Biochemist: The target is an ABM domain-containing protein from the Bacteroidota/Chlorobiota group, possibly just one domain of it. Its sequence is: MRKFLFEITYSINPKMRDEYLGVINQMKEIINAREGIQYSVFESDKSKNNFTEIFLCDSEEVYDKLEEEEHERLNPLNERIVMEFAIQKKTFYTTKHEV

The starting design, a 90-residue minibinder, is: SLFFKLLRLLGLNEVYKYLKSSAEEFKREVENADRDEFIRIMEEELEKVKAQLEEFSKSYGSFSSEDALFIFRKFKRMLEFYFRERFENQ

Predicted starting complex, target first:
């Protein structure tokens, strides 16, 4: 099985930075507890308050199972990211498979 | 779900609304379907969704045909998950 990498990049409202980082810390605790996923979040050196959520999974199936789930703890955190923090600036995603 | 989060972050609100509505309508249509009818309804819905995502890719510069294919595969997997939950956990 090939490892699977999913990355989603977006910017946040600078006034909400501390709250965003608090949500990300909770996301890290929840997602990294799952088998077969390493989750991290990086900030762009060139663009302050532009972040990439990185899901490094043992396989695409592992990512897809997380993606499909109606996760009681993650859903409200992701809703806050979409509704409270994210702004439409430098937003894109990538998918990659291990070679 | 992370799938709908992606669409919303990308600002693809019309794509998000369409797919959310399609999934909700699908759930209603298959509520009392047996296995064969479920598959028939699913195949018909996936055909419609694929065509519509292709049309979206022609309308939005930020939504490529490659994006449309990626999003379609995720939507298909979601409907197939509903099938497995209903008929393969018995």
């Amino acid at each position: 099985m090939r490892k699977f990498l999913f990355e989603i990049t977006y910017s946040i409202n600078p006034k909400m930075r501390d709250e965003y980082l608090g949500v990300i810390n909770q996301m890290k605790e929840i997602i990294n507890a799952r088998e077969g996923i390493q989750y991290s979040v990086f900030e762009s050196d060139k663009s302050k308050n532009n972040f990439t959520e990185i899901f490094l999974c043992d396989s695409e199936e592992v990512y897809d199972k997380l993606e499909e789930e109606e996760h009681e703890r993650l859903n409200p955190l992701n809703e806050r990211i979409v509704m409270e923090f994210a702004i439409q600036k430098k937003t894109f995603y990538t998918t990659k498979h291990e070679v | 779900s992370l799938f709908f989060k992606l669409l919303r972050l990308l600002g693809l609100n019309e794509v998000y609304k369409y797919l959310k509505s399609s999934a909700e309508e699908f759930k209603r249509e298959v509520e009392n379907a047996d296995r064969d009818e479920f598959i028939r309804i699913m195949e018909e819905e996936l055909e419609k969704v694929k065509a519509q995502l292709e049309e979206f890719s022609k309308s939005y510069g930020s939504f490529s045909s490659e994006d449309a294919l990626f999003i379609f595969r995720k939507f298909k997997r979601m409907l197939e998950f509903y099938f497995r939950e209903r008929f393969e956990n018995q």

What is the site like?

Structural biologist: Target strands supply F6, I8, Y10, E53, F55 and Y93. Beside them lie an acidic stretch from E60 to E70 and a helix bearing N78, E79 and V82. The binder meets this surface with helices 1 and 4. All structures and binding effects here are computed, not measured.

Biochemist: With that design as the baseline, does a candidate with K74R, R77L and R84I disrupt the binder's association with the target?

Structural biologist: No, predicted association is essentially unaffected, so the baseline stays. On helix 4, R74 preserves the lysine's salt bridges to target E60, D64 and E67. L77 still touches target D64 but gives up the bridges to E61, D64 and E68, while I84 loses a faint contact. Those bridges seem dispensable, at least in this combination.

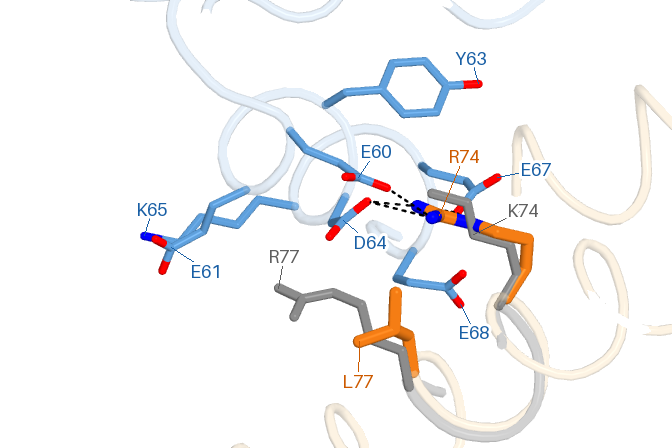
K74R and R77L near target E60, E61, D64, E67 and E68, with old side chains gray, new ones orange and target residues blue. Dashes in these pictures mark polar contacts in a single prediction; the text follows the consensus of the predictions, so the two can differ.

Biochemist: Does the R8Q variant retain less affinity than the baseline?

Structural biologist: Yes, it is predicted to retain less. Both side chains reach from helix 1 to target V82, but neutral glutamine loses the salt bridge to E79. That charge pair probably matters, and R8 stays.

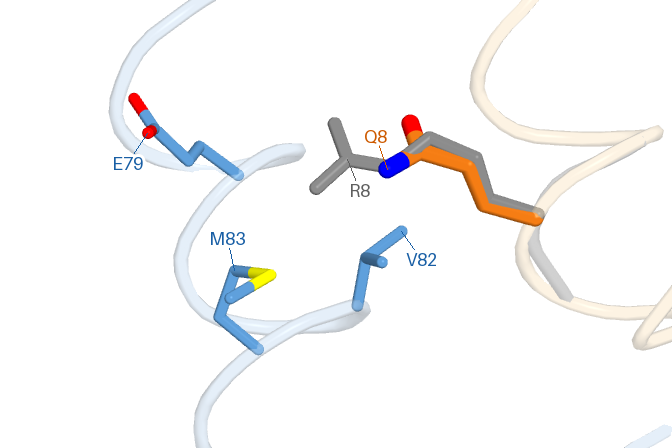
R8Q beside target E79, V82 and M83.

Biochemist: If the binder carried F3S, K5P and D67E, would binding get stronger?

Structural biologist: No, modelled binding would weaken sharply. The binder sits differently, and its L2 leaves target F55 and Y63. P5 loses the lysine's bonds to target E53 and N78, S3 only grazes target E67, and the lengthened binder residue 67 loses its hydrogen bond to target Y93. Proline may also distort helix 1, but no single change can be blamed.

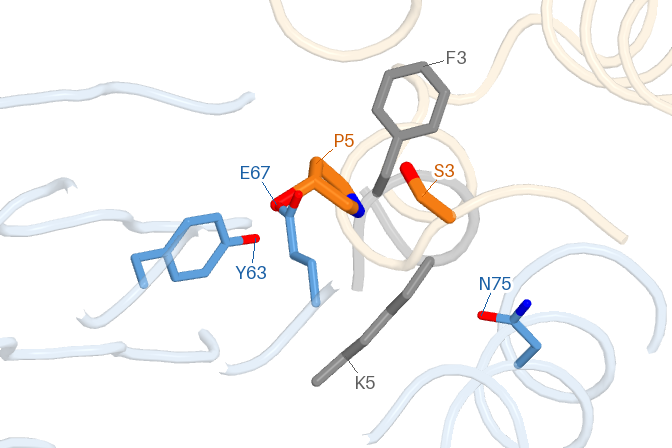
K5P and F3S near target Y63, E67 and N75, with the old binder overlaid on the new pose.

Biochemist: Is the binder improved by K5M alone?

Structural biologist: It appears not; predicted binding is much worse. Lysine forms a salt bridge with target E53, hydrogen-bonds to N78 and lies against I81. Methionine keeps only a contact with N78, and binder L9 loses its backbone hydrogen bond to target Q88. With similar length but no charged tip, methionine apparently cannot anchor the helix.

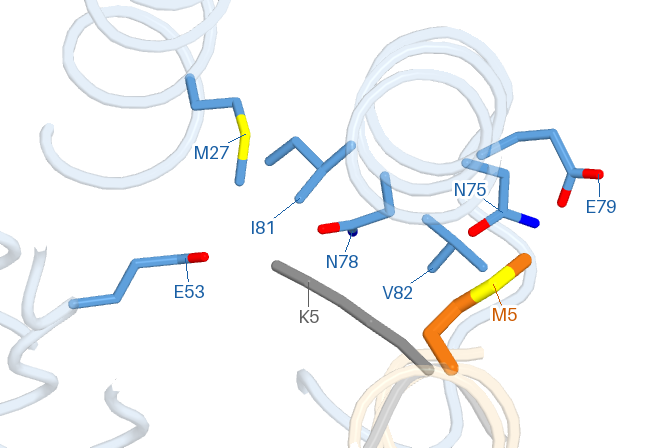
K5M among target E53, N78, I81 and V82.

Biochemist: Could L2I, R77G and F81I give the binder a tighter hold?

Structural biologist: No, the computed hold stays similar, and the baseline stands. Like leucine, I2 nestles against target F55, Y63, L66 and E67. I81 still meets target E68, while G77 drops out of the interface. Again the design tolerates losing R77's salt bridges.

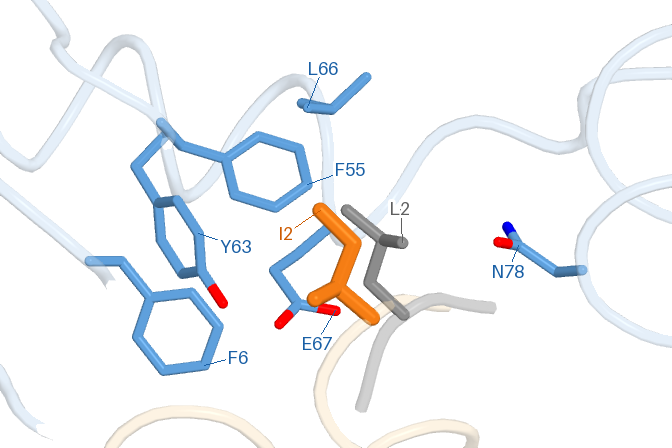
L2I beside target F55, Y63, L66 and E67.

Biochemist: Does F81A disrupt association?

Structural biologist: No, it is predicted to be about the same. Alanine on helix 4 still touches target E68, although binder R77 loses its bridge to that residue. The ring seems to add little against this acidic edge, but with no gain, F81 remains.

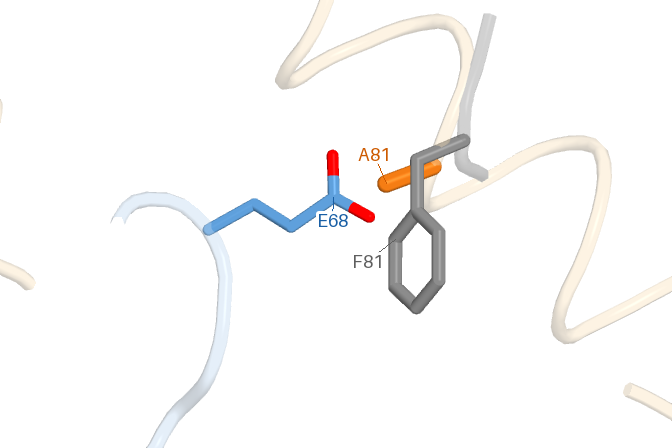
F81A next to target E68.

Biochemist: Does the variant with L2N, F3W and K5L retain less affinity?

Structural biologist: Yes, less is predicted. Polar N2 withdraws from target F55 and Y63, W3 only brushes E67, and L5 loses the bonds to E53 and N78. Binder R8 also parts from target E79. Trading away both hydrophobic burial and charge pairing plausibly hurts, though the effects cannot be separated.

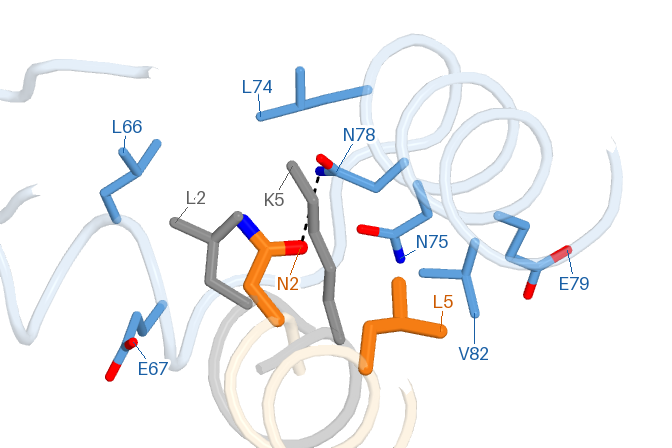
K5L and L2N near target L66, E67, N78, E79 and V82.

Biochemist: With L2R, K5A and F81Y, would binding get stronger?

Structural biologist: No, it is expected to weaken instead. R2 takes over the bonds to target E53 and N78 that A5 cannot make, but lacks leucine's contacts with Y63 and L66. Y81 spreads along target E68, E69 and E70. Supplying the charge from another position does not rescue this combination.

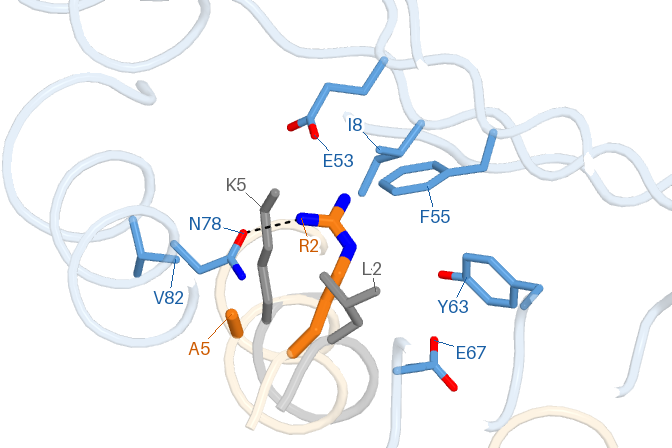
L2R and K5A near target E53, F55, Y63 and N78.

Biochemist: Is the binder improved by G11T?

Structural biologist: It appears not; modelled binding worsens greatly. Glycine, in the loop after helix 1, hardly meets target Q88, and threonine makes no lasting contact, so direct contacts explain little. However, binder L6 loses target I8 and Y93. Perhaps this turn needs a backbone shape that suits glycine but not a branched residue.

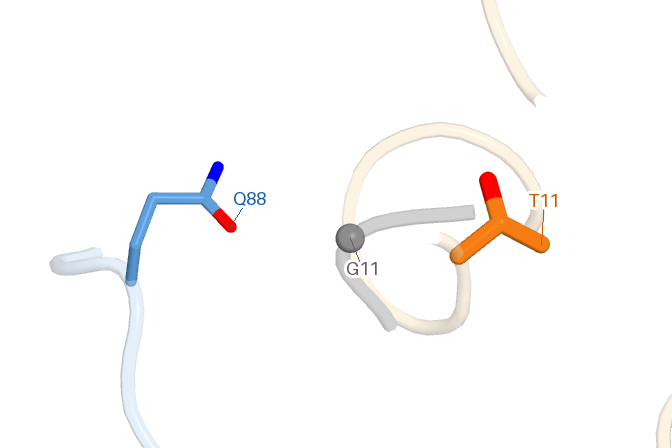
G11T near target Q88.

Biochemist: Could S1Y give the binder a tighter hold?

Structural biologist: Yes, a tighter hold is predicted, and this becomes the baseline. The terminal serine only skims the target's acidic stretch, whereas tyrosine rests against E67 and E68. Binder F3 gains a backbone hydrogen bond to target E67, and binder F70 reaches target F6. The ring may seat the start of helix 1 better, outweighing the salt bridges lost from binder K74 to E67 and R77 to D64.

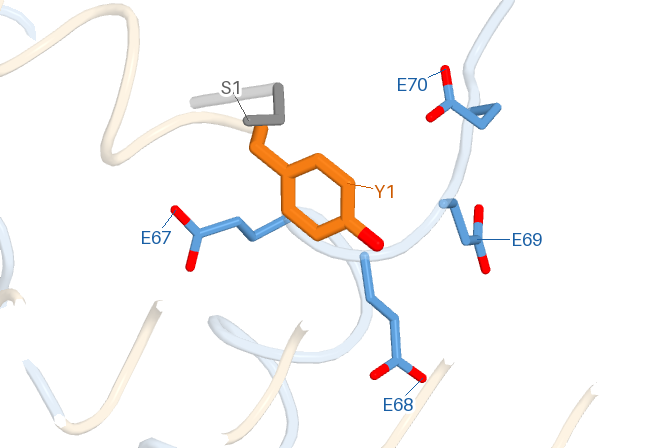
S1Y alongside target E67, E68, E69 and E70.

Biochemist: On that new baseline, does L2I disrupt association?

Structural biologist: No, computed association is largely unaffected. Isoleucine keeps leucine's contacts and the backbone hydrogen bond to target E67, and adds target F6. The pocket appears to accept either aliphatic shape, and the baseline keeps leucine.

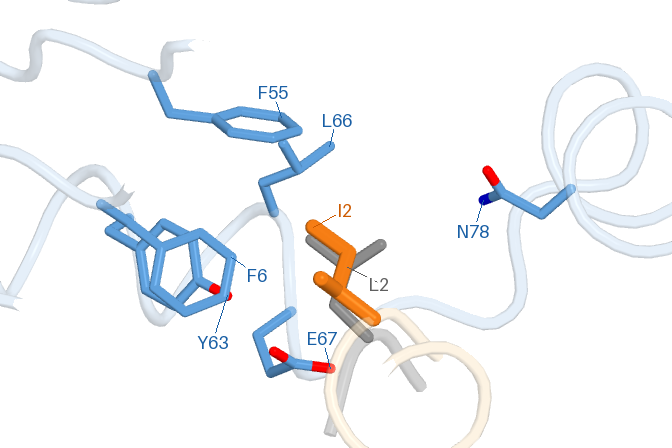
L2I among target F6, F55, Y63, L66 and E67.

Biochemist: Does the variant combining L2I, F3L and M78I retain less affinity?

Structural biologist: No, it is predicted to hold more, and all three changes join Y1 in the baseline. I2 again reaches target F6. L3 gives up the ring's contact with target E67 but keeps the backbone bond. On helix 4, I78 lightly touches target E67 and E68, where methionine had no consistent contact. Since L2I alone is neutral, the gain presumably involves the other changes or the combination; the contacts do not settle which.

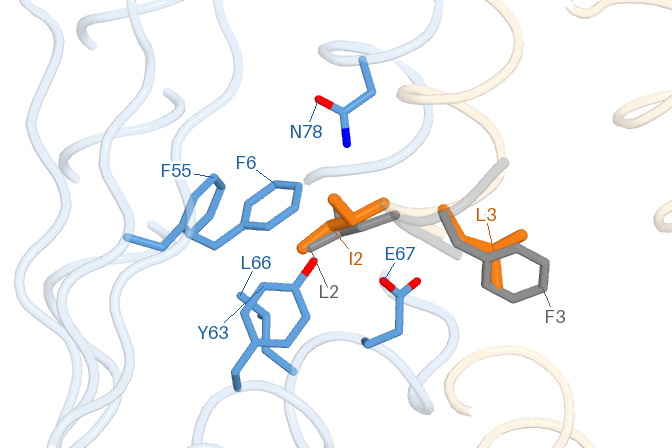
L2I and F3L near target F6, F55, Y63, L66 and E67.

Biochemist: If this baseline carried K5L, would binding get stronger?

Structural biologist: No, predicted binding would fall steeply. Leucine still touches target N78 and V82 but loses the E53 salt bridge and N78 hydrogen bond. The backbone bonds from binder I2 to target E67 and binder L9 to target Q88 also vanish. As with methionine, hydrophobic contact seems a poor substitute for the amine.

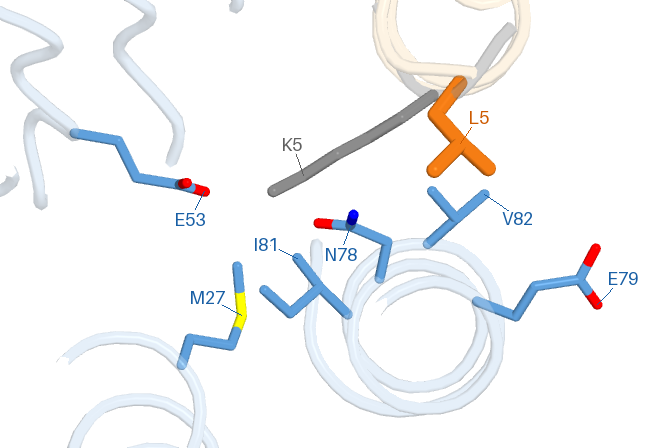
K5L among target E53, N78, I81 and V82.

Biochemist: Is the binder improved by K27T?

Structural biologist: It appears not; the prediction scarcely changes. This helix 2 lysine only grazes target E70, and threonine makes no regular contact. The position looks peripheral, and K27 stays.

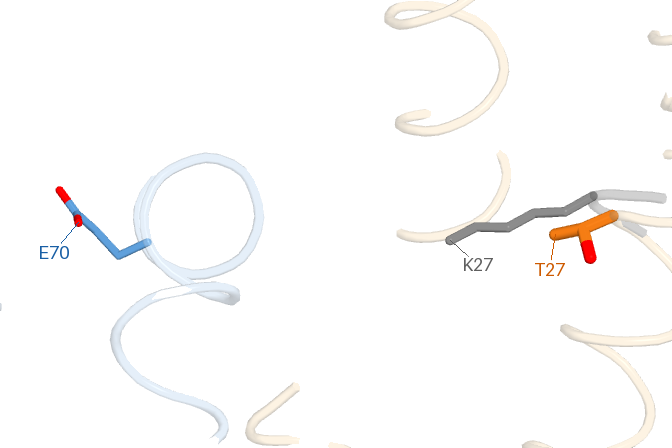
K27T near target E70.

Biochemist: Could K5Y, L10W and R77H give a tighter hold?

Structural biologist: No, a far looser one is predicted. Y5 hydrogen-bonds to target E53 but cannot form a salt bridge. W10 keeps target Y93 while losing leucine's contacts with T91 and F92. H77 replaces the bridges to target E61 and E68 with a hydrogen bond to E68. Losing K5 fits the earlier declines, although the other changes may contribute.

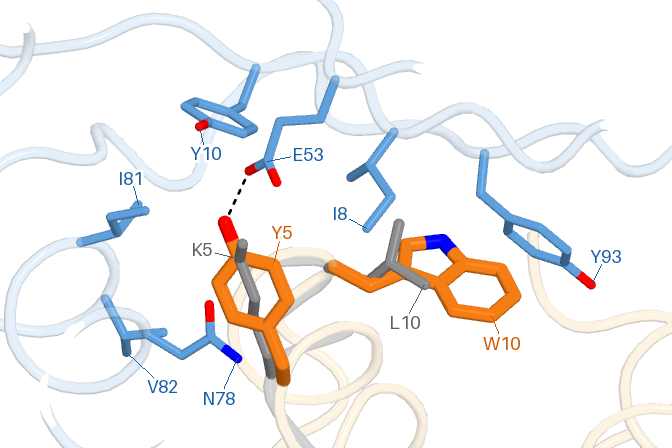
K5Y and L10W near target E53, N78, I81, V82 and Y93.

Biochemist: Does F70V disrupt association?

Structural biologist: Yes, modelled association is severely disrupted. The phenylalanine extends from helix 4 onto target F6, Y93 and T95, while valine scarcely reaches Y93. The shorter side chain probably leaves this aromatic patch uncovered, so F70 stays.

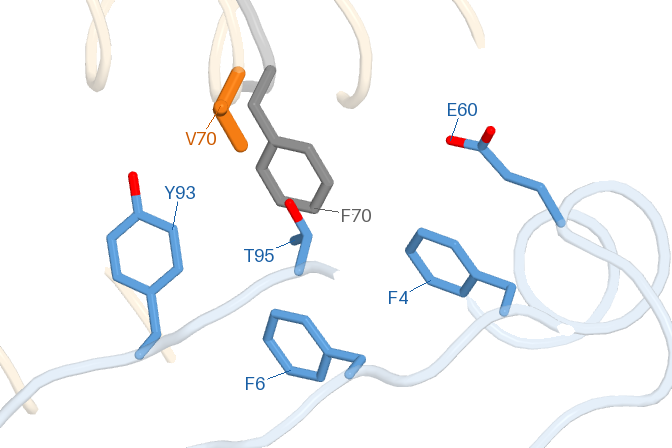
F70V beside target F6, Y93 and T95.

Biochemist: Does the I78K variant retain less affinity?

Structural biologist: Yes, it is predicted to retain less. Lysine replaces isoleucine's slight contacts with a salt bridge to target E70 and a hydrogen bond to the backbone of E68. These additions do not explain the decline. Perhaps a hydrophobic residue here supports the binder's own packing.

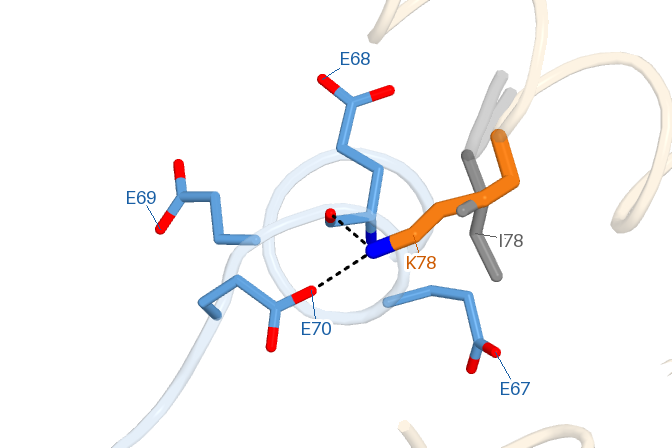
I78K near target E67, E68, E69 and E70.

Biochemist: Which design is best overall?

Structural biologist: The one carrying S1Y, L2I, F3L and M78I. It is predicted to bind far better than the start, with a confidently modelled interface. Its sequence is: YILFKLLRLLGLNEVYKYLKSSAEEFKREVENADRDEFIRIMEEELEKVKAQLEEFSKSYGSFSSEDALFIFRKFKRILEFYFRERFENQ

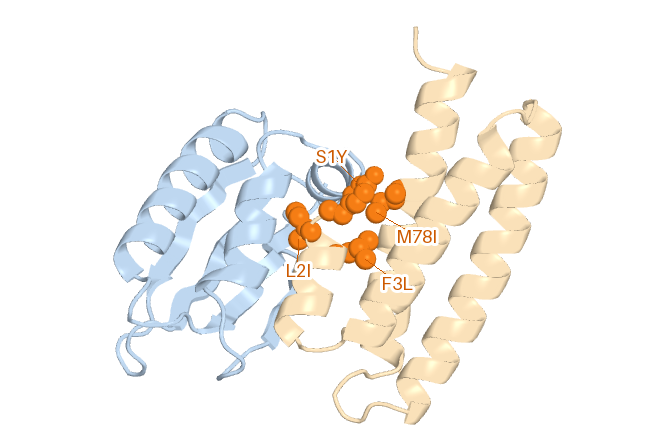
The whole final complex, with the target pale blue, the binder pale orange and side chains that differ from the start as orange spheres.

Biochemist: What does this target want from a binder?

Structural biologist: The predictions favor a hydrophobic helix 1 face secured by specific charges. Binder position 2 suits leucine or isoleucine against target F55, Y63 and L66. Binder L6, L9 and L10 cover the target's strands, though none is varied alone. K5 pairs with target E53 and N78, and R8 with E79. Tyrosine is favored at binder position 1, which in the best design hydrogen-bonds to target E70, and glycine at position 11.

On helix 4, the models favor a large aromatic at position 70 over target F6 and Y93, lysine or arginine at 74 facing E60 and D64, and isoleucine over lysine at 78. Binder positions 27, 77, 81 and 84 look more forgiving. Avoid removing the charge at 5 or 8, putting threonine at 11, shrinking F70, or assuming that another salt bridge to this acidic surface will improve predicted binding.